# Fitting a minibinder to an M23 peptidase domain

How does a small helical protein grip a surface that mixes exposed aromatic rings with polar and charged groups? Covering the rings can favor binding, but every polar group covered along the way gives up water and needs a partner in return. That was the problem posed by our target, a peptidase M23 domain-containing protein from Actinomycetes.

The target sequence: MAFDLDLSNPYPSGADGHFYGGPGQGGHVGDNWTISHGMDLGAPVGTPVRAAFTGKVTNIFTPAAPSGGIYGDQISIRQNPDSAGGVGAFYTHLRSNVTVGSFVSRGEIIGEIVEFGDIPTHLHLALGERRNNVYAGVNLYDHFMATANTDTVLMVRFFQDGSAPQLA

The starting minibinder, 63 residues long: MDFPLNPLEKKFVRRMEEIYEKYKDKGNSTIVQHIGGLKDELDMDSESFTKVALAFLKEKGVI

Predicted structure:
């Protein structure tokens, strides 16, 4: 069943204008949608990251590196975790300020960008569409690049039949 | 692992071994990011995911 979802940019402000690759580019390859469909959106350390859509925080993973490096937290948010359908998101390279099991509204701050060595700081955000309990990656990279530092809401229709989502 | 694994957790370990071998020359951050993504791909319980992932990463010296 097709559905519509409003998506906000994770940076209504504070993006630095650099973008380091979207789905299928650079290291965004393979069969794991949280990696292959990543959108790398540049911003300085401390930049607030906002939830792209309303959902439940289903996982936060915070490993520490043996050398003292910062990997950042990994945050999973699902639009509707109790159903076979909906949109999921995977955020990383930030320090989370939310907890597993909490509900977040679209546009709510969920963390801040952290430094991780000599590589340029950015958010890795991946979107997936859940169809019959299986996620397929979603590519809205051009739209997320275009709406950085704006309050523009992307009104997106998901068809749940393998066809690409469309802006309404 | 110092604890028994259920079938989904055994699958998770196999996937983490594949990630480790594939990315061990690319750096620990890359390994951690790919492993973190498996939670959503495998639809794992958060407690189970965290416990097994941390044990694996410690055994490999990644963390």
């Amino acid at each position: 069943m097709a559905f519509d979802l409003d998506l906000s940019n994770p940076y209504p402000s504070g993006a630095d204008g650099h973008f380091y690759g979207g789905p299928g580019q650079g290291g965004h390859v393979g069969d794991n949608w949280t990696i292959s469909h990543g959108m790398d959106l540049g911003a300085p350390v401390g930049t607030p990251v906002r939830a792209a859509f309303t959902g439940k925080v289903t996982n936060i993973f915070t490993p520490a590196a043996p050398s003292g490096g910062i990997y950042g937290d990994q945050i999973s948010i699902r639009q509707n975790p109790d159903s076979a359908g909906g949109v999921g998101a995977f955020y990383t390279h930030l320090r989370s300020n939310v907890t597993v099991g909490s509900f977040v509204s679209r546009g709510e701050i969920i963390g801040e960008i952290v430094e991780f060595g000599d590589i340029p700081t950015h958010l890795h955000l991946a979107l997936g569409e859940r169809r019959n309990n299986v996620y397929a990656g979603v590519n809205l990279y051009d739209h997320f690049m275009a709406t950085a530092n704006t309050d523009t809401v992307l009104m997106v229709r998901f068809f749940q039949d393998g066809s690409a989502p469309q802006l309404a | 692992m110092d604890f028994p694994l259920n079938p989904l957790e055994k699958k998770f370990v196999r996937r983490m071994e594949e990630i480790y071998e594939k990315y061990k020359d690319k750096g620990n951050s890359t390994i951690v990011q790919h492993i973190g993504g498996l939670k959503d791909e495998l639809d794992m319980d958060s407690e189970s995911f965290t416990k097994v992932a941390l044990a694996f990463l410690k055994e490999k010296g990644v963390i």

Every structure and every effect on binding described here came from computation, not experiment. Each mutant carried one replacement in the binder and was compared with the template, meaning the best design up to that point.

## Helices 2 and 3 and the loop between them

Let us begin in helix 2 with V32Q, which was predicted to be severely damaging. The valine had rested against target P63 and Y71, with a backbone hydrogen bond to target Q74. The mutant could not be placed reliably, suggesting that a longer, polar side chain suited this ring-lined spot poorly.

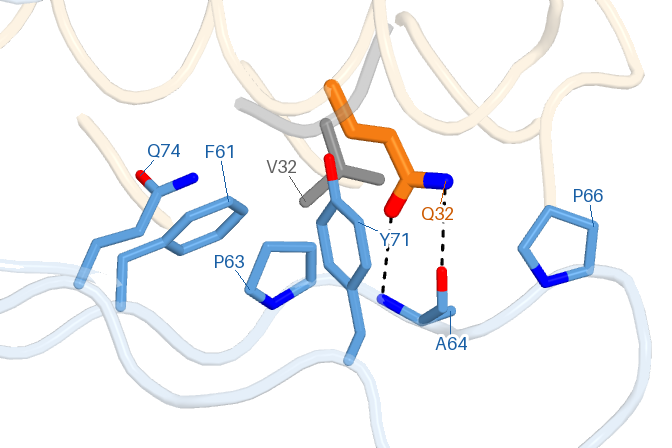
V32Q near target P63, Y71 and Q74, with the old side chain gray, the new one orange and target residues blue. Only one of the repeated predictions is pictured each time, with dashes for its possible hydrogen bonds; some don't hold up in repeat predictions, and the text doesn't count them.

D43S, in the loop after helix 2, was also predicted to be highly damaging. The aspartate had formed salt bridges with target R78 and R130. Serine lacks the charge for that, which may explain why no dependable complex emerged.

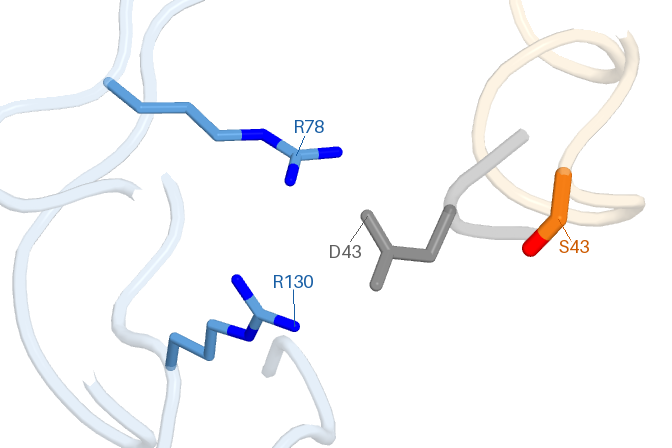
D43S beside target R78 and R130.

In helix 3, the prediction for A53Q was severe damage. The alanine had lain against target F61, and with glutamine the binding mode became uncertain. There was probably too little room beside the ring.

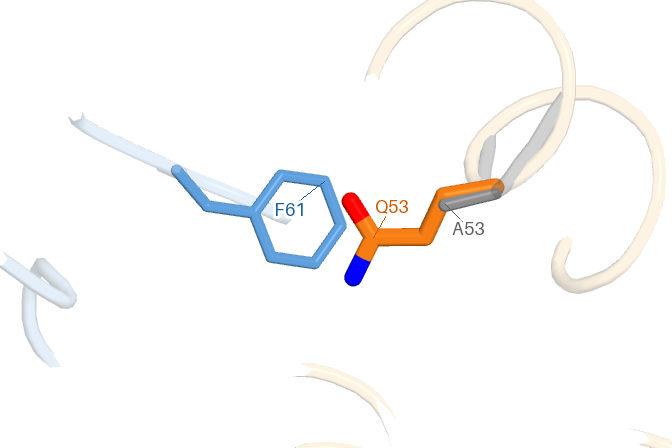
A53Q beside target F61, with the mutant overlaid on the template's pose.

Back in helix 2, Q33R was predicted to be tolerated, with essentially no change, and was not adopted. The glutamine had touched target I35 and T92 and hydrogen-bonded to target H124. Arginine kept the packing without that bond, so the bond appeared dispensable.

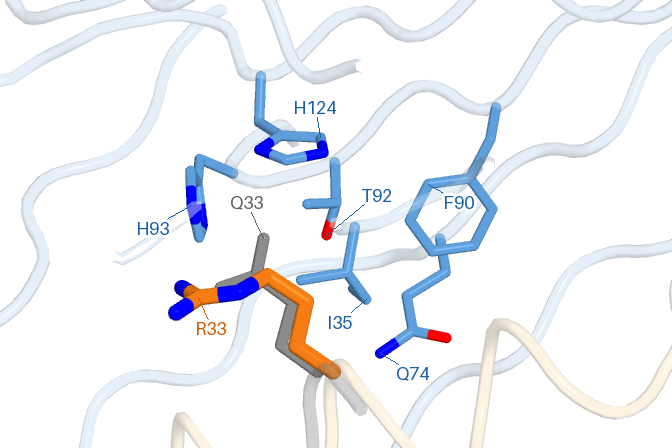
Q33R among target I35, T92 and H124.

S29A, a turn earlier, was predicted to be clearly advantageous and became the template. Both serine and alanine contacted target Y71, while binder F49 gained contact with target N59. Alanine favors helices and has no hydroxyl to desolvate against a ring, and either property could have helped.

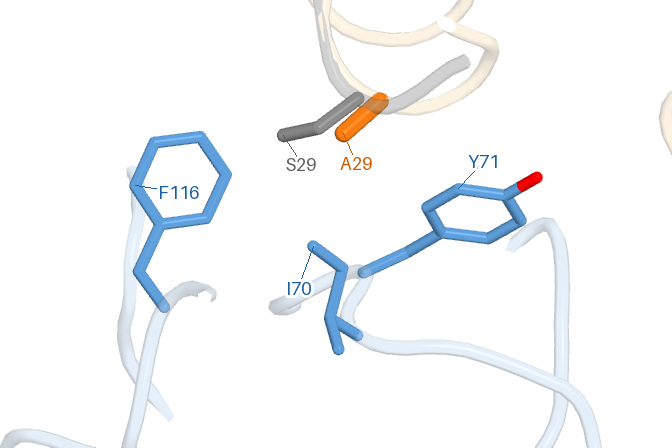
S29A near target I70, Y71 and F116.

On this template, Q33S was predicted to be strongly damaging. Glutamine's contacts with target I35, T92 and H124 gave way to an unresolved pose. Since arginine had managed without the hydrogen bond, serine's likelier shortcoming was its reach.

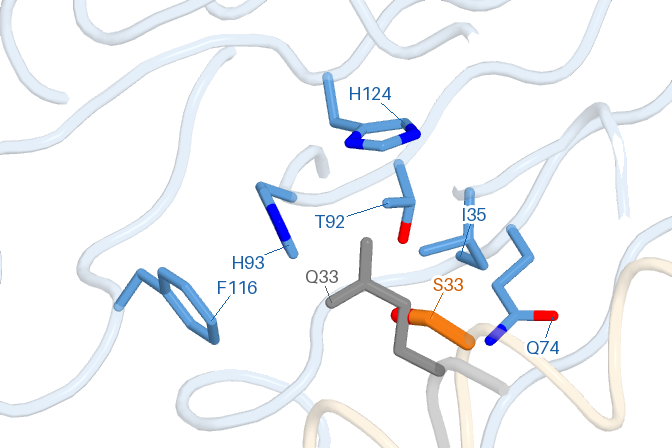
Q33S among target I35, T92 and H124.

For L57M, in helix 3, the prediction was again heavy damage. Leucine had leaned on target F61, but the mutant found no trustworthy placement. Methionine is hydrophobic too, so shape or flexibility may have mattered.

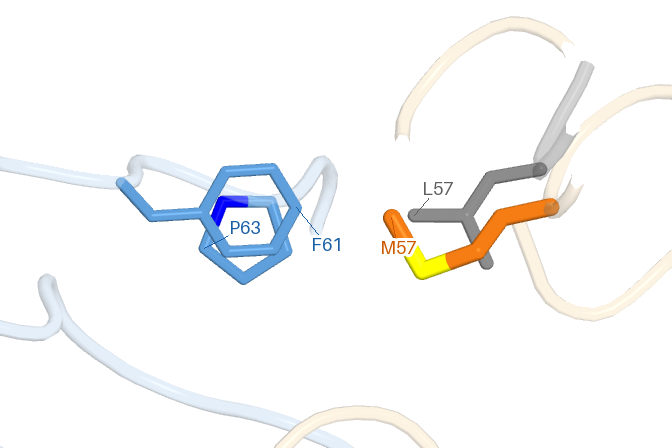
L57M near target F61 and P63.

K39A, in helix 2, was predicted to be tolerated, a neutral change that left the template standing. Alanine kept the lysine's contact with target N59 and removed a positive charge near target R78. Binder G37 gained a backbone hydrogen bond to target N32, and binder S46 reached target V100. However, binder N28, Q33 and E41 lost their packing against target Y71, T92 and N32, respectively, perhaps cancelling the gains.

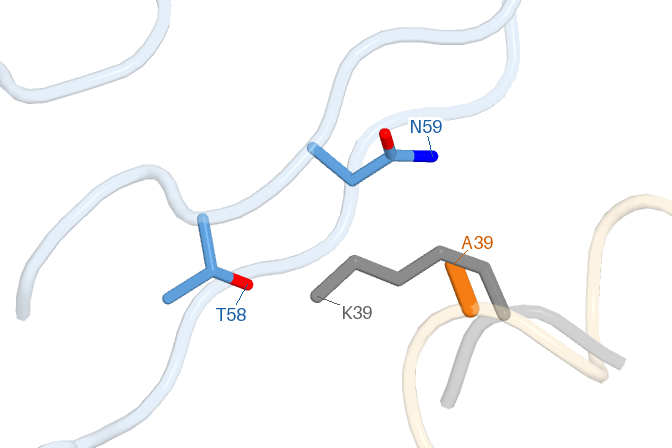
K39A beside target T58 and N59.

V32Q, repeated with A29 present, was once more predicted to be severely damaging. Without the valine that had met target P63, Y71 and Q74, the pose was again unreliable, strengthening the case for a compact hydrophobic residue.

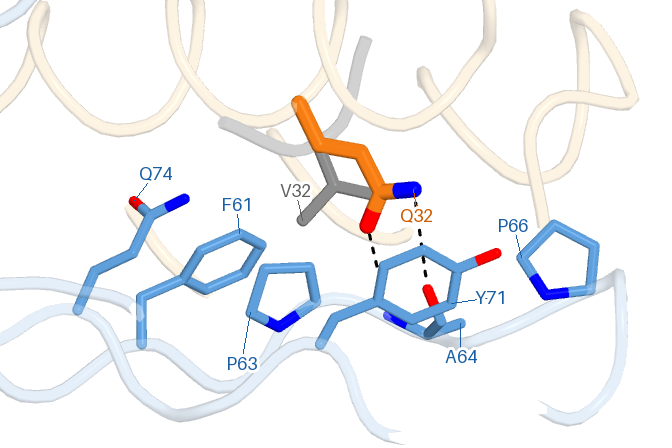
V32Q near target P63, Y71 and Q74.

## The binder's tail, its acidic pair and helix 3

Now to the C-terminal loop, where V62Y was predicted to be very damaging. The valine's backbone had hydrogen-bonded to target Y71, whereas tyrosine merely grazed target A64 and P66. Binder N28 and V32 also lost target Y71, and binder E41 lost target N32. The bulky ring may have unsettled the neighboring interface.

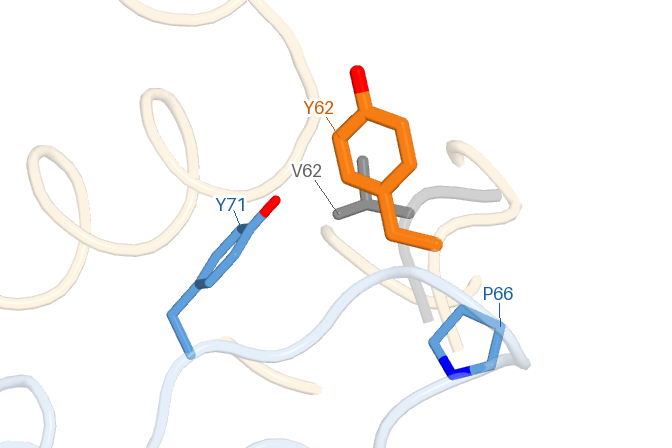
V62Y near target P66 and Y71.

Severe damage was likewise predicted for E41R in helix 2. The glutamate had lain against target N32, and the mutant yielded no credible pose. Acidic target D31 was nearby, so a positive charge might have looked attractive; the contacts did not explain this result.

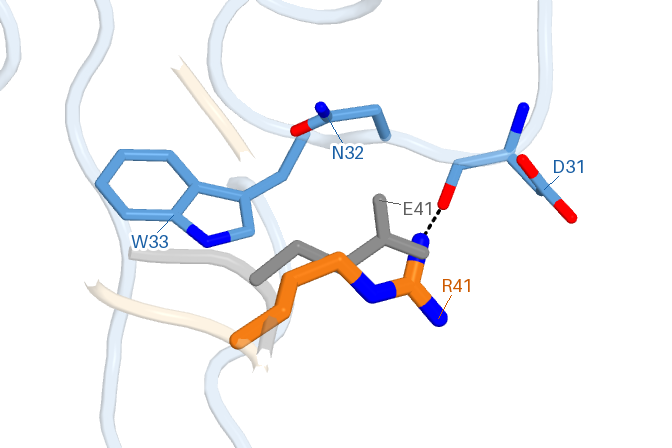
E41R beside target D31, N32 and W33.

Next door, D40V was predicted to be strongly damaging. Aspartate had touched target W33 and hydrogen-bonded to target S76. Valine's side chain cannot form that bond, a plausible reason why the complex could no longer be modelled convincingly.

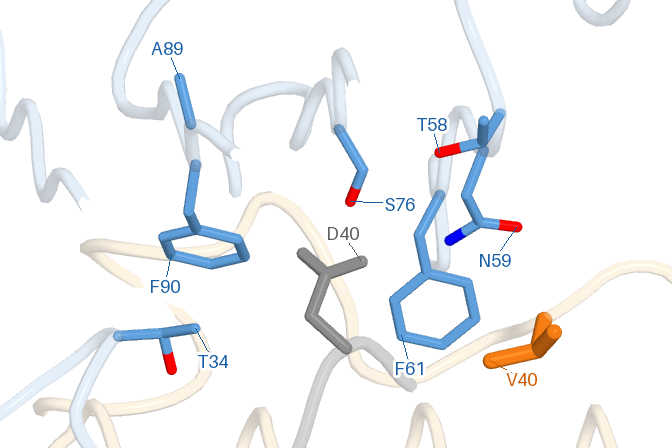
D40V near target T34, S76 and F90, overlaid on the template's pose.

L57I, in helix 3, was predicted to be severely damaging as well. The leucine that had met target F61 was exchanged only for its isomer, yet the pose became doubtful. As with methionine, hydrophobicity alone seemed insufficient.

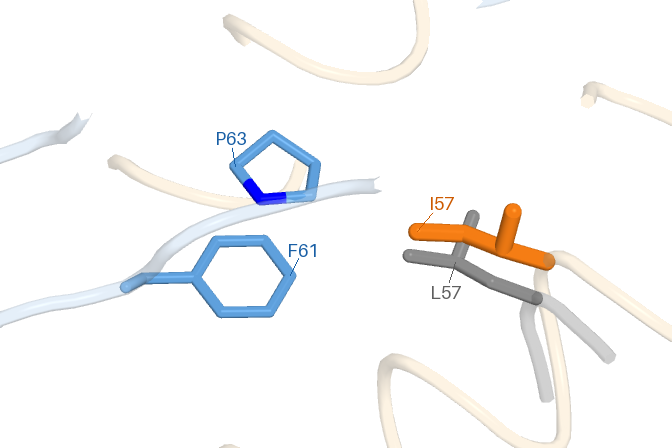
L57I near target F61 and P63.

With D40L, the predicted damage was just as marked in kind: no dependable pose remained once the aspartate facing target W33 and S76 was gone. Leucine branches at the same carbon as aspartate, so this result, together with valine's, pointed toward a need for polarity.

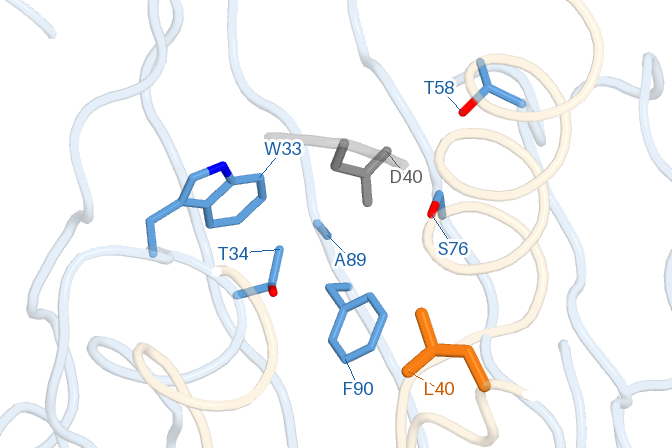
D40L near target W33, S76 and F90, overlaid on the template's pose.

## Around target N59 and F61

K39P was predicted to be plainly damaging. Proline retained the contact with target N59 and traded lysine's repulsion from target R78 for a backbone hydrogen bond to it. But binder N28 and V32 lost target Y71, and binder Q33 lost target T92. Because alanine had been tolerated, distortion of helix 2 by proline was the more likely cause than loss of the lysine.

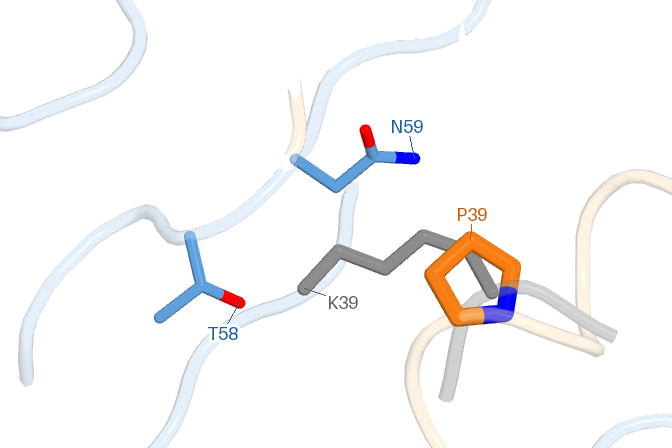
K39P beside target T58 and N59.

T50N, in helix 3, was predicted to be distinctly advantageous and joined S29A in the template. Threonine had only brushed target N59, while asparagine hydrogen-bonded to both N59 and the backbone of target I60. An amide can donate and accept, which apparently suited this strand enough to outweigh the packing lost by binder Q33, E41 and F49 against target T92, N32 and N59, respectively.

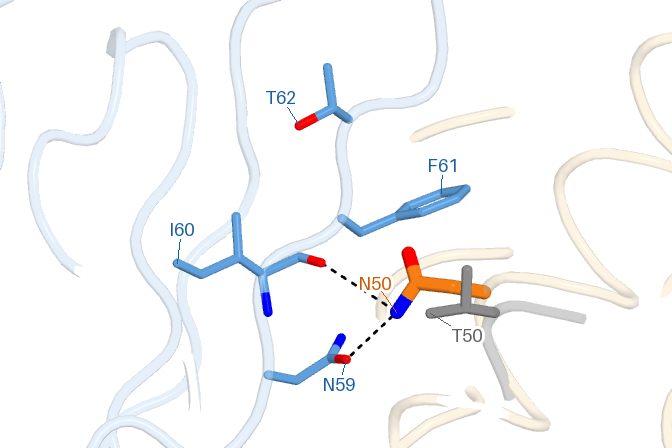
T50N beside target N59, I60, F61 and T62.

K39A, applied to this new template, was predicted to be clearly advantageous and was carried forward. As before, alanine kept target N59, the like charge near target R78 disappeared, and binder S46 reached target V100. This time no contacts were lost elsewhere, so the value of the replacement seemed to depend on having N50 in place.

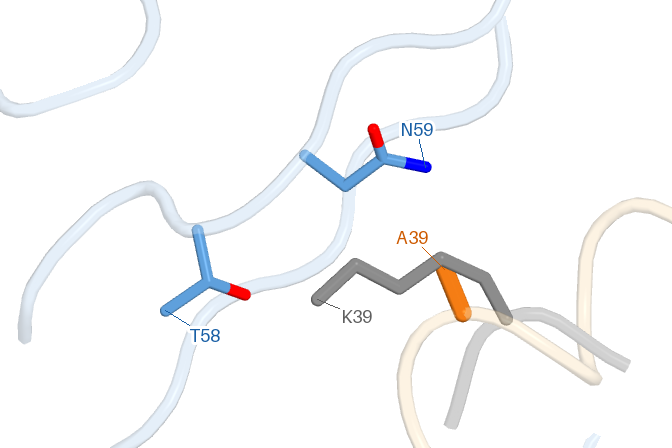
K39A beside target T58 and N59.

L57I, on the template carrying A29, A39 and N50, was predicted to be plainly damaging. Like leucine, isoleucine touched target F61, and the binder's own I35 now met that ring too, but binder L54 lost target P63. Branching close to the backbone may have shifted how helix 3 sat.

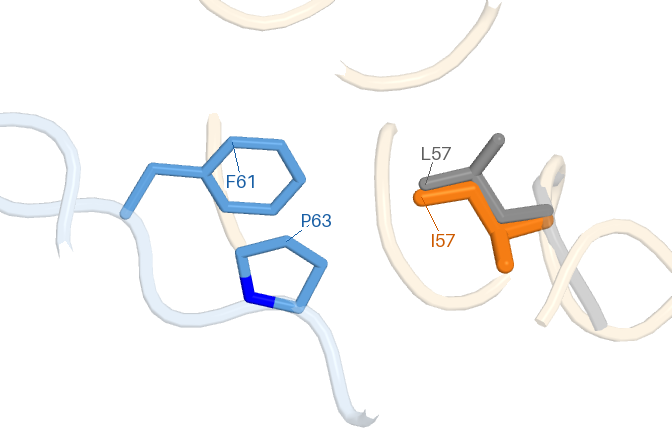
L57I near target F61 and P63.

## What this target wants

The best design overall combined S29A, T50N and K39A. It was predicted to bind far better than the starting design, with a confidently modelled interface.

Its sequence: MDFPLNPLEKKFVRRMEEIYEKYKDKGNATIVQHIGGLADELDMDSESFNKVALAFLKEKGVI

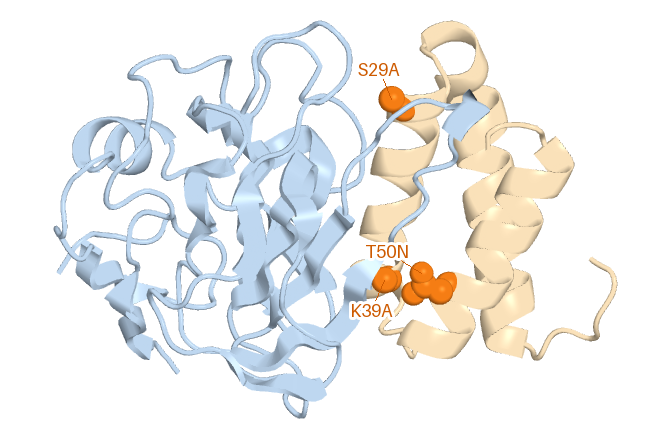
The final complex, with the target pale blue, the binder pale orange and side chains that differ from the start as orange spheres.

So what should you take away? The predictions favored closely fitted nonpolar residues on the target's rings: binder A29 against Y71 and F116, V32 against P63 and Y71, and a small A53 and specifically leucine at 57 against F61. Binder F49 and L54 also covered that ring, though neither was varied.

At the polar sites, they favored matched partners: binder D43 for target R78 and R130, D40 for target S76, and N50 for target N59 and the I60 backbone. Binder position 33 appeared to need a long side chain reaching target I35, and with N50 present, alanine was preferred to lysine at 39.

The predictions argued against glutamine at binder positions 32 and 53, serine at 33 and 43, proline at 39, hydrophobic residues at 40, arginine at 41 and tyrosine at 62. Even methionine or isoleucine at 57 was disfavored, so shape deserves as much attention as chemical class.